# Antibody recognition of a clostridial helix-turn-helix domain

Target, a helix-turn-helix domain protein from Clostridia: MLEDRLRKAREARGWTQSQLAAKLNVSDATISRYEKGLRYPDIETLKRLALVLETSVDYLVGEKPDDPDEKLPPEARRCLEEFRSFLRHKYLSKD

Starting antibody Fv: VH: EVQLVESGGGLVQPGGSLRLSCAASGFTSDRYRDHWVRQAPGKGLEWVASIAVLLDTTYYADSVKGRFTISADTSKNTAYLQMNSLRAEDTAVYYCARSEIGKPIAYWGQGTLVTVSS VL: DIQMTQSPSSLSASVGDRVTITCRASQSVYSRLAWYQQKPGKAPKLLIYSATSLQSGVPSRFSGSRSGTDFTLTISSLQPEDFATYYCQQSFKYPSTFGQGTKVEIK

Predicted starting complex, target first:
Amino acid sequence: MLEDRLRKAREARGWTQSQLAAKLNVSDATISRYEKGLRYPDIETLKRLALVLETSVDYLVGEKPDDPDEKLPPEARRCLEEFRSFLRHKYLSKD
Amino acid sequence: EVQLVESGGGLVQPGGSLRLSCAASGFTSDRYRDHWVRQAPGKGLEWVASIAVLLDTTYYADSVKGRFTISADTSKNTAYLQMNSLRAEDTAVYYCARSEIGKPIAYWGQGTLVTVSS
Amino acid sequence: DIQMTQSPSSLSASVGDRVTITCRASQSVYSRLAWYQQKPGKAPKLLIYSATSLQSGVPSRFSGSRSGTDFTLTISSLQPEDFATYYCQQSFKYPSTFGQGTKVEIK
């Protein structure tokens, strides 16, 4: 979710909420509300956050997790691996 | 046609100072971060400092904090590394490098040698 | 700080061999990992960005993969020009950190 990813990106820069707020020219309370899930930034604010935090809007909104398969149950992950294996064999077997 | 060219390396005594320059040419975007990365003889790569003028942000490795200052003059397309209180362990080839903000380093200069020796 | 532990430190291989180099992060760096190739006396060259994406102009025999905090660079069929030192780098958190390097030598 945005609140956790925003917090992680801010901490990766080594910034407090106040320092991030200053970079965006907004109040500390605004950043605090974003990170608590009490307010959602509009698309223009998300773009500014992504730039300032040196990340992407996709990362912040959760559309691109670290491992997109990581949330799947084990049996579903095995199924995906089998299907990838099939596709590689069918289309990429020529080394 | 993009290019990064370092200059200002040389031999300096311990405790001395040196300023490195990195002249950039052919780049059209202002959404970039400039970096200095060093490599001691026979050793691996070590990130030293980064600057993004657009974001008004600088970062330093712990080994150089308080001694080195990264800066840039965007009107000259040039980044600088001011190195003070130099030590023998600062001896290295210093690479200038550039990334798009949020992306890995894709452009490197050829490096300039700094030797700190009595 | 995030430590990047790269292995092996060196390896010897023949032309045509499949080569695998690994890099482990001490905490999650997500996909903010790059692989570089460096030849003696030259600047590093970007091979792989975002853990798995091939940089433009890099031969398709190079590939990257990720499993959690473990990252792998694979050269499917080693060529004479691939004898070099390889580095991983995380760019998720400052200070940015490199692995120690893996020297790939001709057997």

The site includes the target's helical residues Ala12, Arg13, Leu51, Val52 and Tyr59, together with Glu54 in a loop. Both antibody chains approach Glu54, with the heavy chain also covering Leu51 and Val52, and the light chain Ala12 and Tyr59.

All structures and binding effects described here are inferred by computation, not observed. Numbering runs sequentially along each chain. Each mutant is built from and compared with the reference, the best design so far.

## 1. Light R32Y and F92S

This mutant is predicted to bind worse. In the reference, Arg32 of CDR-L1 hydrogen-bonds to the target's Glu54 backbone, while Phe92 of CDR-L3 rests on Ala12 and makes a backbone hydrogen bond to Arg13. The mutant cannot be placed reliably, but losing a flexible donor and an aromatic surface may both matter.

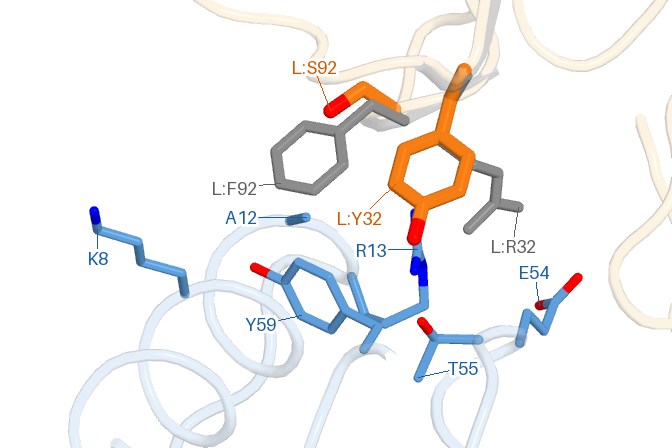
Light R32Y and F92S overlaid on the reference pose, with old side chains gray, new ones orange and target residues, including Ala12, Arg13 and Glu54, blue. Only one of the repeated predictions is pictured each time, with dashes for its possible hydrogen bonds; some don't hold up in repeat predictions, and the text doesn't count them.

## 2. Heavy L55W and light Y94G

The pair is expected to reduce affinity. Leu55 of CDR-H2 lies against the target's Leu51, Val52 and Glu54, and Tyr94 of CDR-L3 hydrogen-bonds to Glu54. Tryptophan adds bulk and glycine removes the hydroxyl-bearing ring, but the mutant's contacts are uncertain.

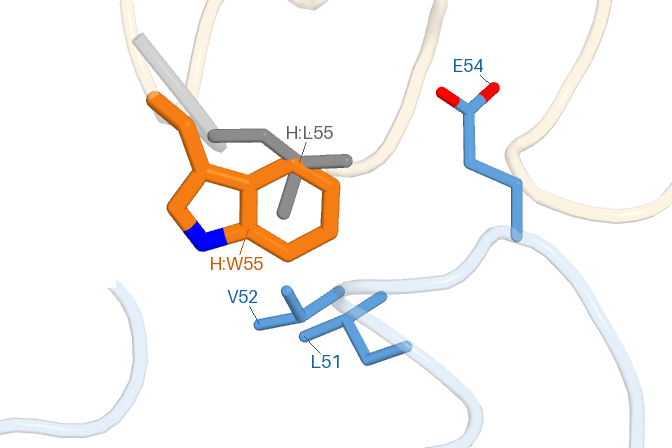
Heavy L55W overlaid on the reference pose near target Leu51, Val52 and Glu54.

## 3. Heavy L55I and light F92D

These substitutions give a mutant predicted to bind worse, with no well-defined orientation. Isoleucine moves the branch point of a closely packed side chain, and aspartate puts a charge where a ring met the target's Ala12. Either could be responsible.

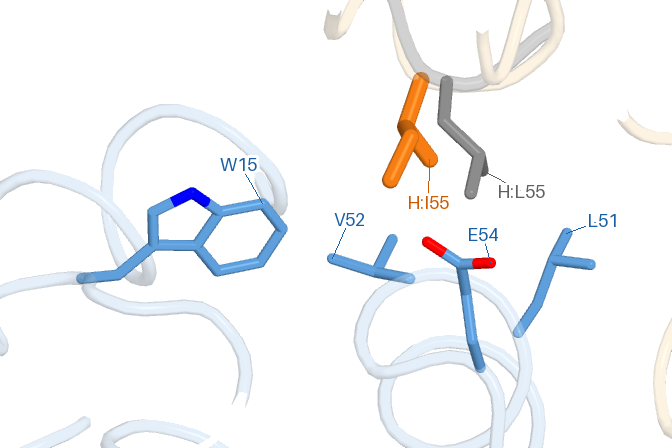
Heavy L55I overlaid on the reference pose near target Trp15, Leu51, Val52 and Glu54.

## 4. Heavy L55W

Alone, L55W is expected to reduce affinity. No dependable structure emerges, but the indole is plausibly too large for leucine's place against the target's Leu51 and Val52. Mutant 2 therefore says little about light Tyr94.

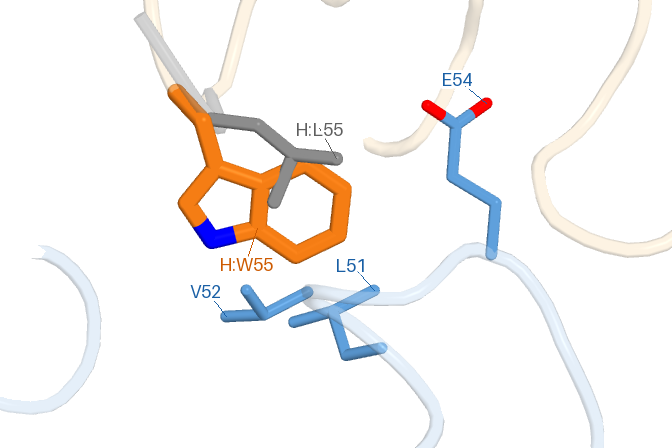
The single substitution heavy L55W on the reference pose, beside target Leu51, Val52 and Glu54.

## 5. Heavy R33Y

The tyrosine mutant is predicted to bind worse. Arg33 of CDR-H1 forms a salt bridge with the target's Glu54, which a neutral phenol cannot reproduce. Although the new arrangement is unresolved, this single change suggests that the charge pair matters.

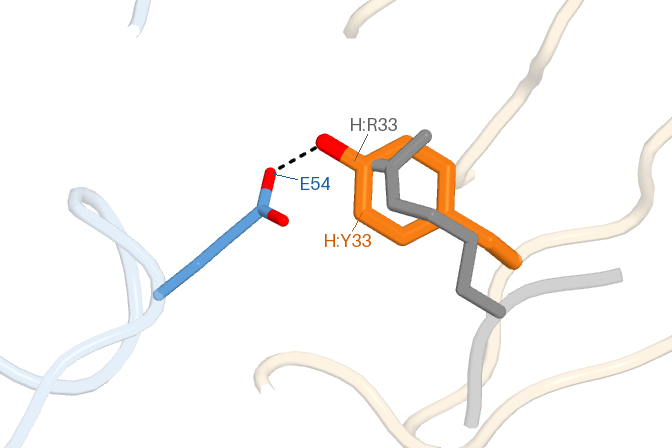
Heavy R33Y beside target Glu54.

## 6. Heavy R31E and I101L

Together these are expected to reduce affinity. Arg31 of CDR-H1 and Ile101 of CDR-H3 both touch the target's Leu51, and Ile101 also meets Glu54. An added acid near Glu54 or altered branching could be unfavorable, but no trustworthy model distinguishes them.

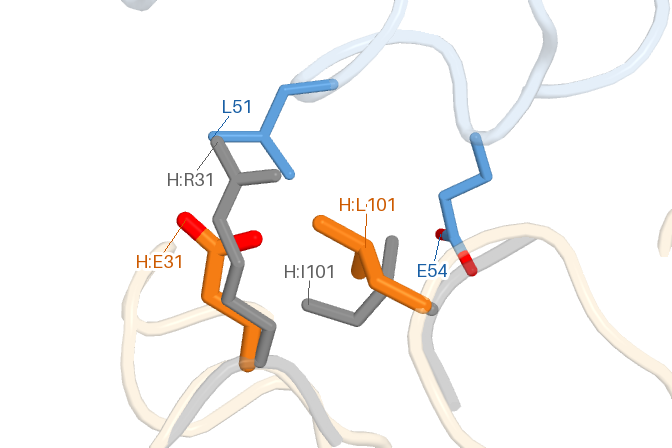
Heavy R31E and I101L overlaid on the reference pose near target Leu51 and Glu54.

## 7. Heavy R31K and G102M

This combination is predicted to bind worse, and its placement is uncertain. Lysine retains the charge of Arg31 but changes the shape offered to the target's Leu51. Gly102 of CDR-H3 only grazes Glu54, and methionine may crowd the site or restrict the loop.

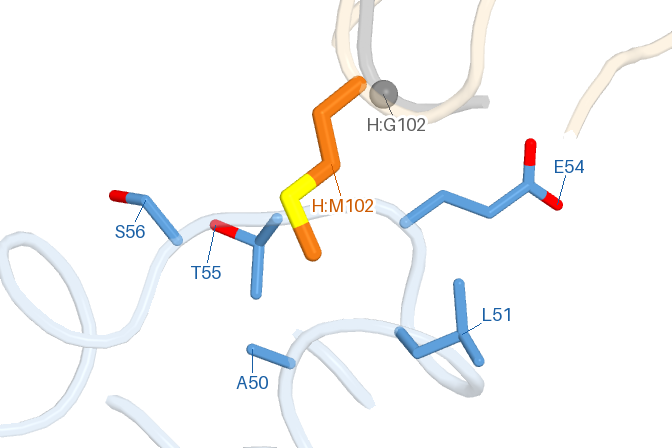
Heavy G102M overlaid on the reference pose near target Leu51, Glu54 and Thr55.

## 8. Light Y30D and S91K

The two substitutions are expected to reduce affinity. Tyr30 of CDR-L1 lies against the target's Tyr59, whereas Ser91 of CDR-L3 has no persistent contact. Losing the ring-to-ring packing is a plausible cause, though the mutant's geometry is unsettled and lysine may contribute.

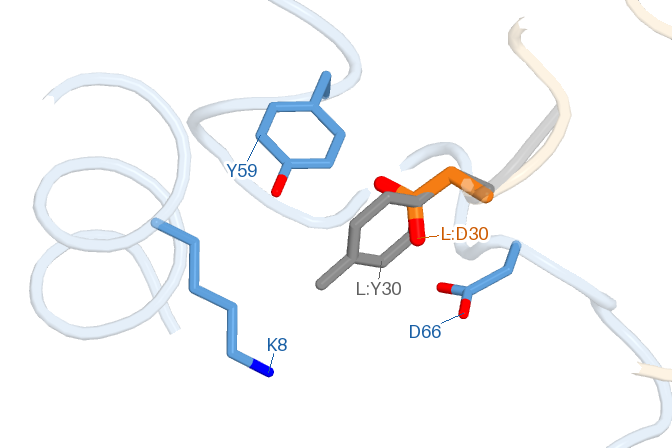
Light Y30D overlaid on the reference pose near target Lys8, Tyr59 and Asp66.

## 9. Light S31K and K93F

This mutant is predicted to bind better. In CDR-L3, Phe93 takes over from lysine against the target's Ala12. A neutral ring may suit this small hydrophobic spot beside the positive Arg13. Position 31 of CDR-L1 makes no lasting contact before or after.

The pose also shifts: light Phe92 gains packing on target Tyr59, while heavy Tyr59 loses its hydrogen bond to the Arg13 backbone. Neither substitution can be credited alone, and both enter the reference.

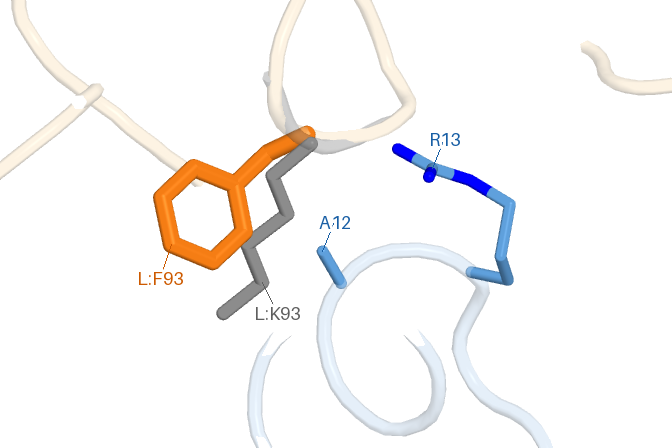
Light K93F near target Ala12 and Arg13, with the previous binder overlaid on the new pose.

## 10. Light R32H and F92Y

These changes are expected to reduce affinity, and they leave the binding mode unclear. Histidine may be too short to reach the target's Glu54 backbone as Arg32 does. Tyrosine adds a hydroxyl to a ring that now sits against both Ala12 and Tyr59 of the target.

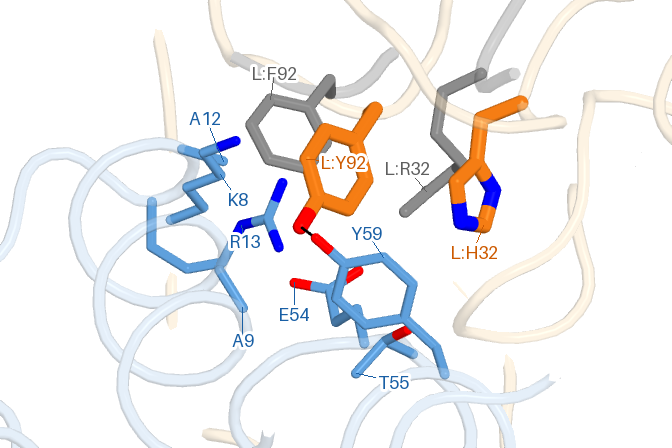
Light R32H and F92Y among target Ala12, Arg13, Glu54 and Tyr59.

## 11. Heavy T57V and light Y30M

The resulting mutant is predicted to bind far worse. Thr57 of CDR-H2 touches the target's Trp15, and valine keeps its shape but lacks its hydroxyl. Methionine removes the ring facing target Tyr59, as aspartate does in mutant 8. Without a credible pose, the large loss cannot be apportioned.

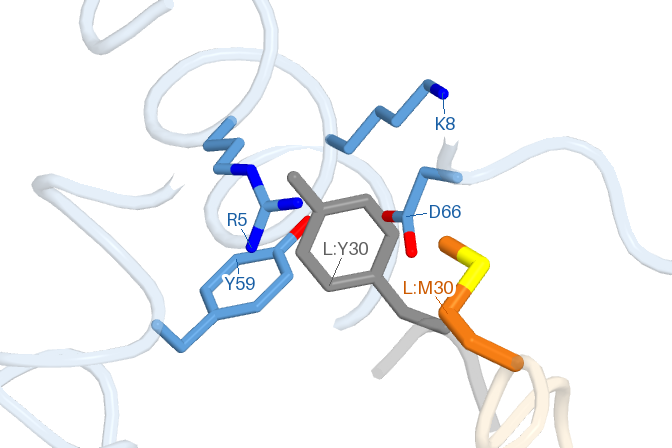
Light Y30M near target Arg5, Lys8, Tyr59 and Asp66.

## 12. Light R32S and F92Y

This pairing is expected to reduce affinity sharply. It differs from mutant 10 only at position 32, where serine is even less likely than histidine to reach the target's Glu54 backbone. The structure is again uncertain, and the cost of F92Y itself remains unknown.

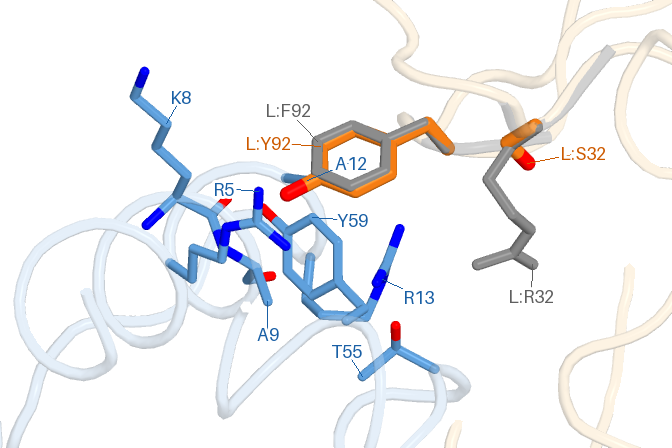
Light R32S and F92Y overlaid on the reference pose near target Ala12, Arg13 and Tyr59.

## 13. Heavy I101F and light F93S

The double mutant is predicted to bind far worse. Phenylalanine may overfill the space Ile101 occupies against the target's Leu51 and Glu54, while serine gives up the ring on Ala12. No reliable model confirms either explanation.

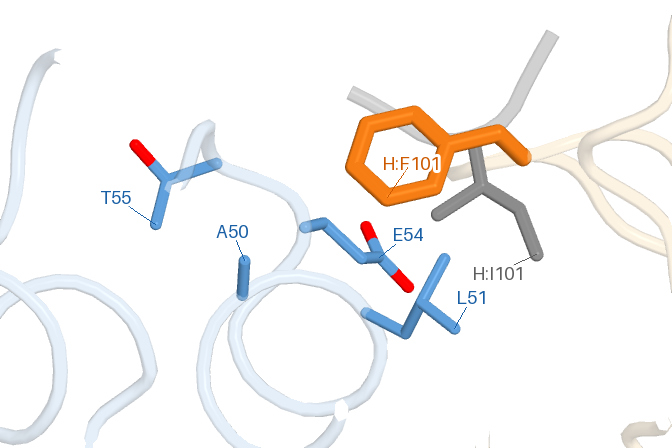
Heavy I101F beside target Ala50, Leu51, Glu54 and Thr55.

## 14. Light L54I and Y94D

These substitutions are expected to enhance affinity. In the reference, Tyr94 leans on the target's Arg13 and hydrogen-bonds to Glu54. Asp94 trades these contacts for a salt bridge with Arg13, keeping the main-chain hydrogen bond with Ala12. Charge pairing is the likelier source of the gain, since position 54 of CDR-L2 stays out of steady contact, but it is not tested alone.

Elsewhere, light Ser28 gains a hydrogen bond to Asp66, heavy Leu54 loses contact with Leu51, and heavy Arg33 comes near the like-charged Arg13. Both substitutions are carried forward.

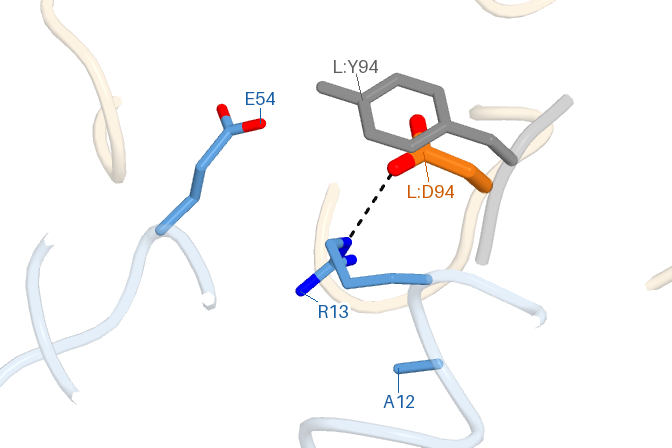
Light Y94D with target Ala12, Arg13 and Glu54.

## 15. Heavy Y59L

With leucine here, the antibody is predicted to bind better. Tyr59 of CDR-H2 packs against the target's Arg13, whereas Leu59 has no sustained contact, so the benefit appears indirect.

Removing the ring may let the interface settle. Light Asp94 now also packs against Arg13, heavy Arg33 is no longer close to that positive charge, and light Lys31 forms a salt bridge with target Asp66. Heavy Leu55 and Asp56 lose their backbone hydrogen bonds to Lys23. This mutant becomes the reference.

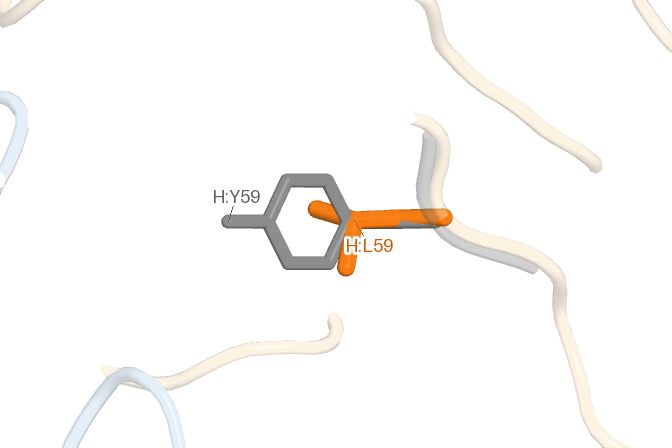
Heavy Y59L, with the previous binder overlaid on the new pose and no target residue near enough to draw.

## 16. Heavy L55F and D56F

A large reduction in affinity is expected from this pair, which yields no convincing pose. Leu55 still fits against the target's Leu51, Val52 and Glu54, while its CDR-H2 neighbor Asp56 merely brushes Lys23. An aromatic ring at position 55 may again be too bulky, though D56F could share the cost.

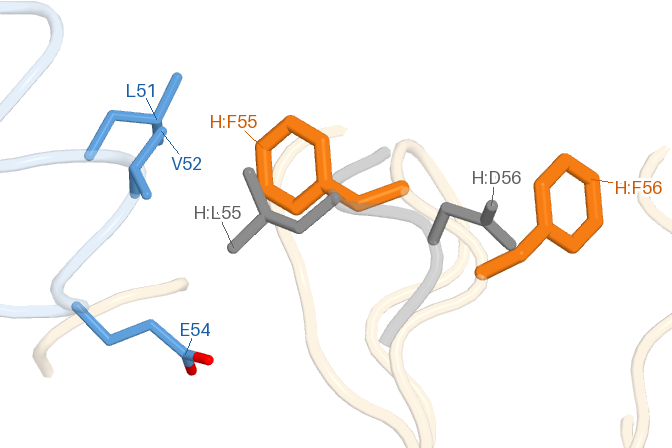
Heavy L55F and D56F overlaid on the reference pose near target Leu51, Val52 and Glu54.

## The resulting design and its site

Mutant 15 is the best overall, carrying heavy Y59L and light S31K, L54I, K93F and Y94D. It is predicted to bind far better than the starting antibody, with moderate confidence in the modelled interface.

Final sequence: VH: EVQLVESGGGLVQPGGSLRLSCAASGFTSDRYRDHWVRQAPGKGLEWVASIAVLLDTTLYADSVKGRFTISADTSKNTAYLQMNSLRAEDTAVYYCARSEIGKPIAYWGQGTLVTVSS VL: DIQMTQSPSSLSASVGDRVTITCRASQSVYKRLAWYQQKPGKAPKLLIYSATSIQSGVPSRFSGSRSGTDFTLTISSLQPEDFATYYCQQSFFDPSTFGQGTKVEIK

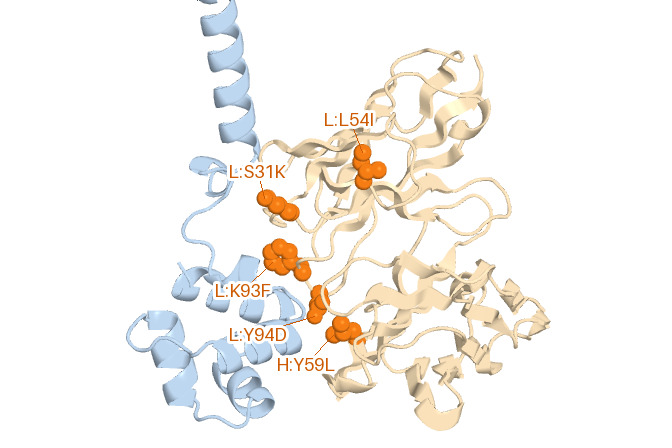
The final complex, with the target pale blue, the binder pale orange and substituted side chains as orange spheres.

The predictions favor a binder that surrounds the target's Glu54 with positive and hydrogen-bonding groups: heavy Arg33 for its carboxylate and light Arg32 for its backbone. The neighboring Leu51 and Val52 patch suits aliphatic side chains, supplied by heavy Leu54, Leu55 and Ile101. The surface formed by target Lys8, Ala12 and Tyr59 suits aromatic rings at light positions 30, 92 and 93.

Complementary charges complete the modelled interface. Target Arg13 pairs with an acid at light position 94, with leucine preferred to tyrosine at heavy position 59. Target Asp66 pairs with light Lys31, and both Asp66 and Glu70 with light framework Arg66.

The predictions argue against bulky aromatics on the Leu51 patch, removal of either arginine at Glu54, and loss of the light-chain rings. Of these cautions, only heavy L55W and R33Y rest on single substitutions; the rest are inferred from pairs.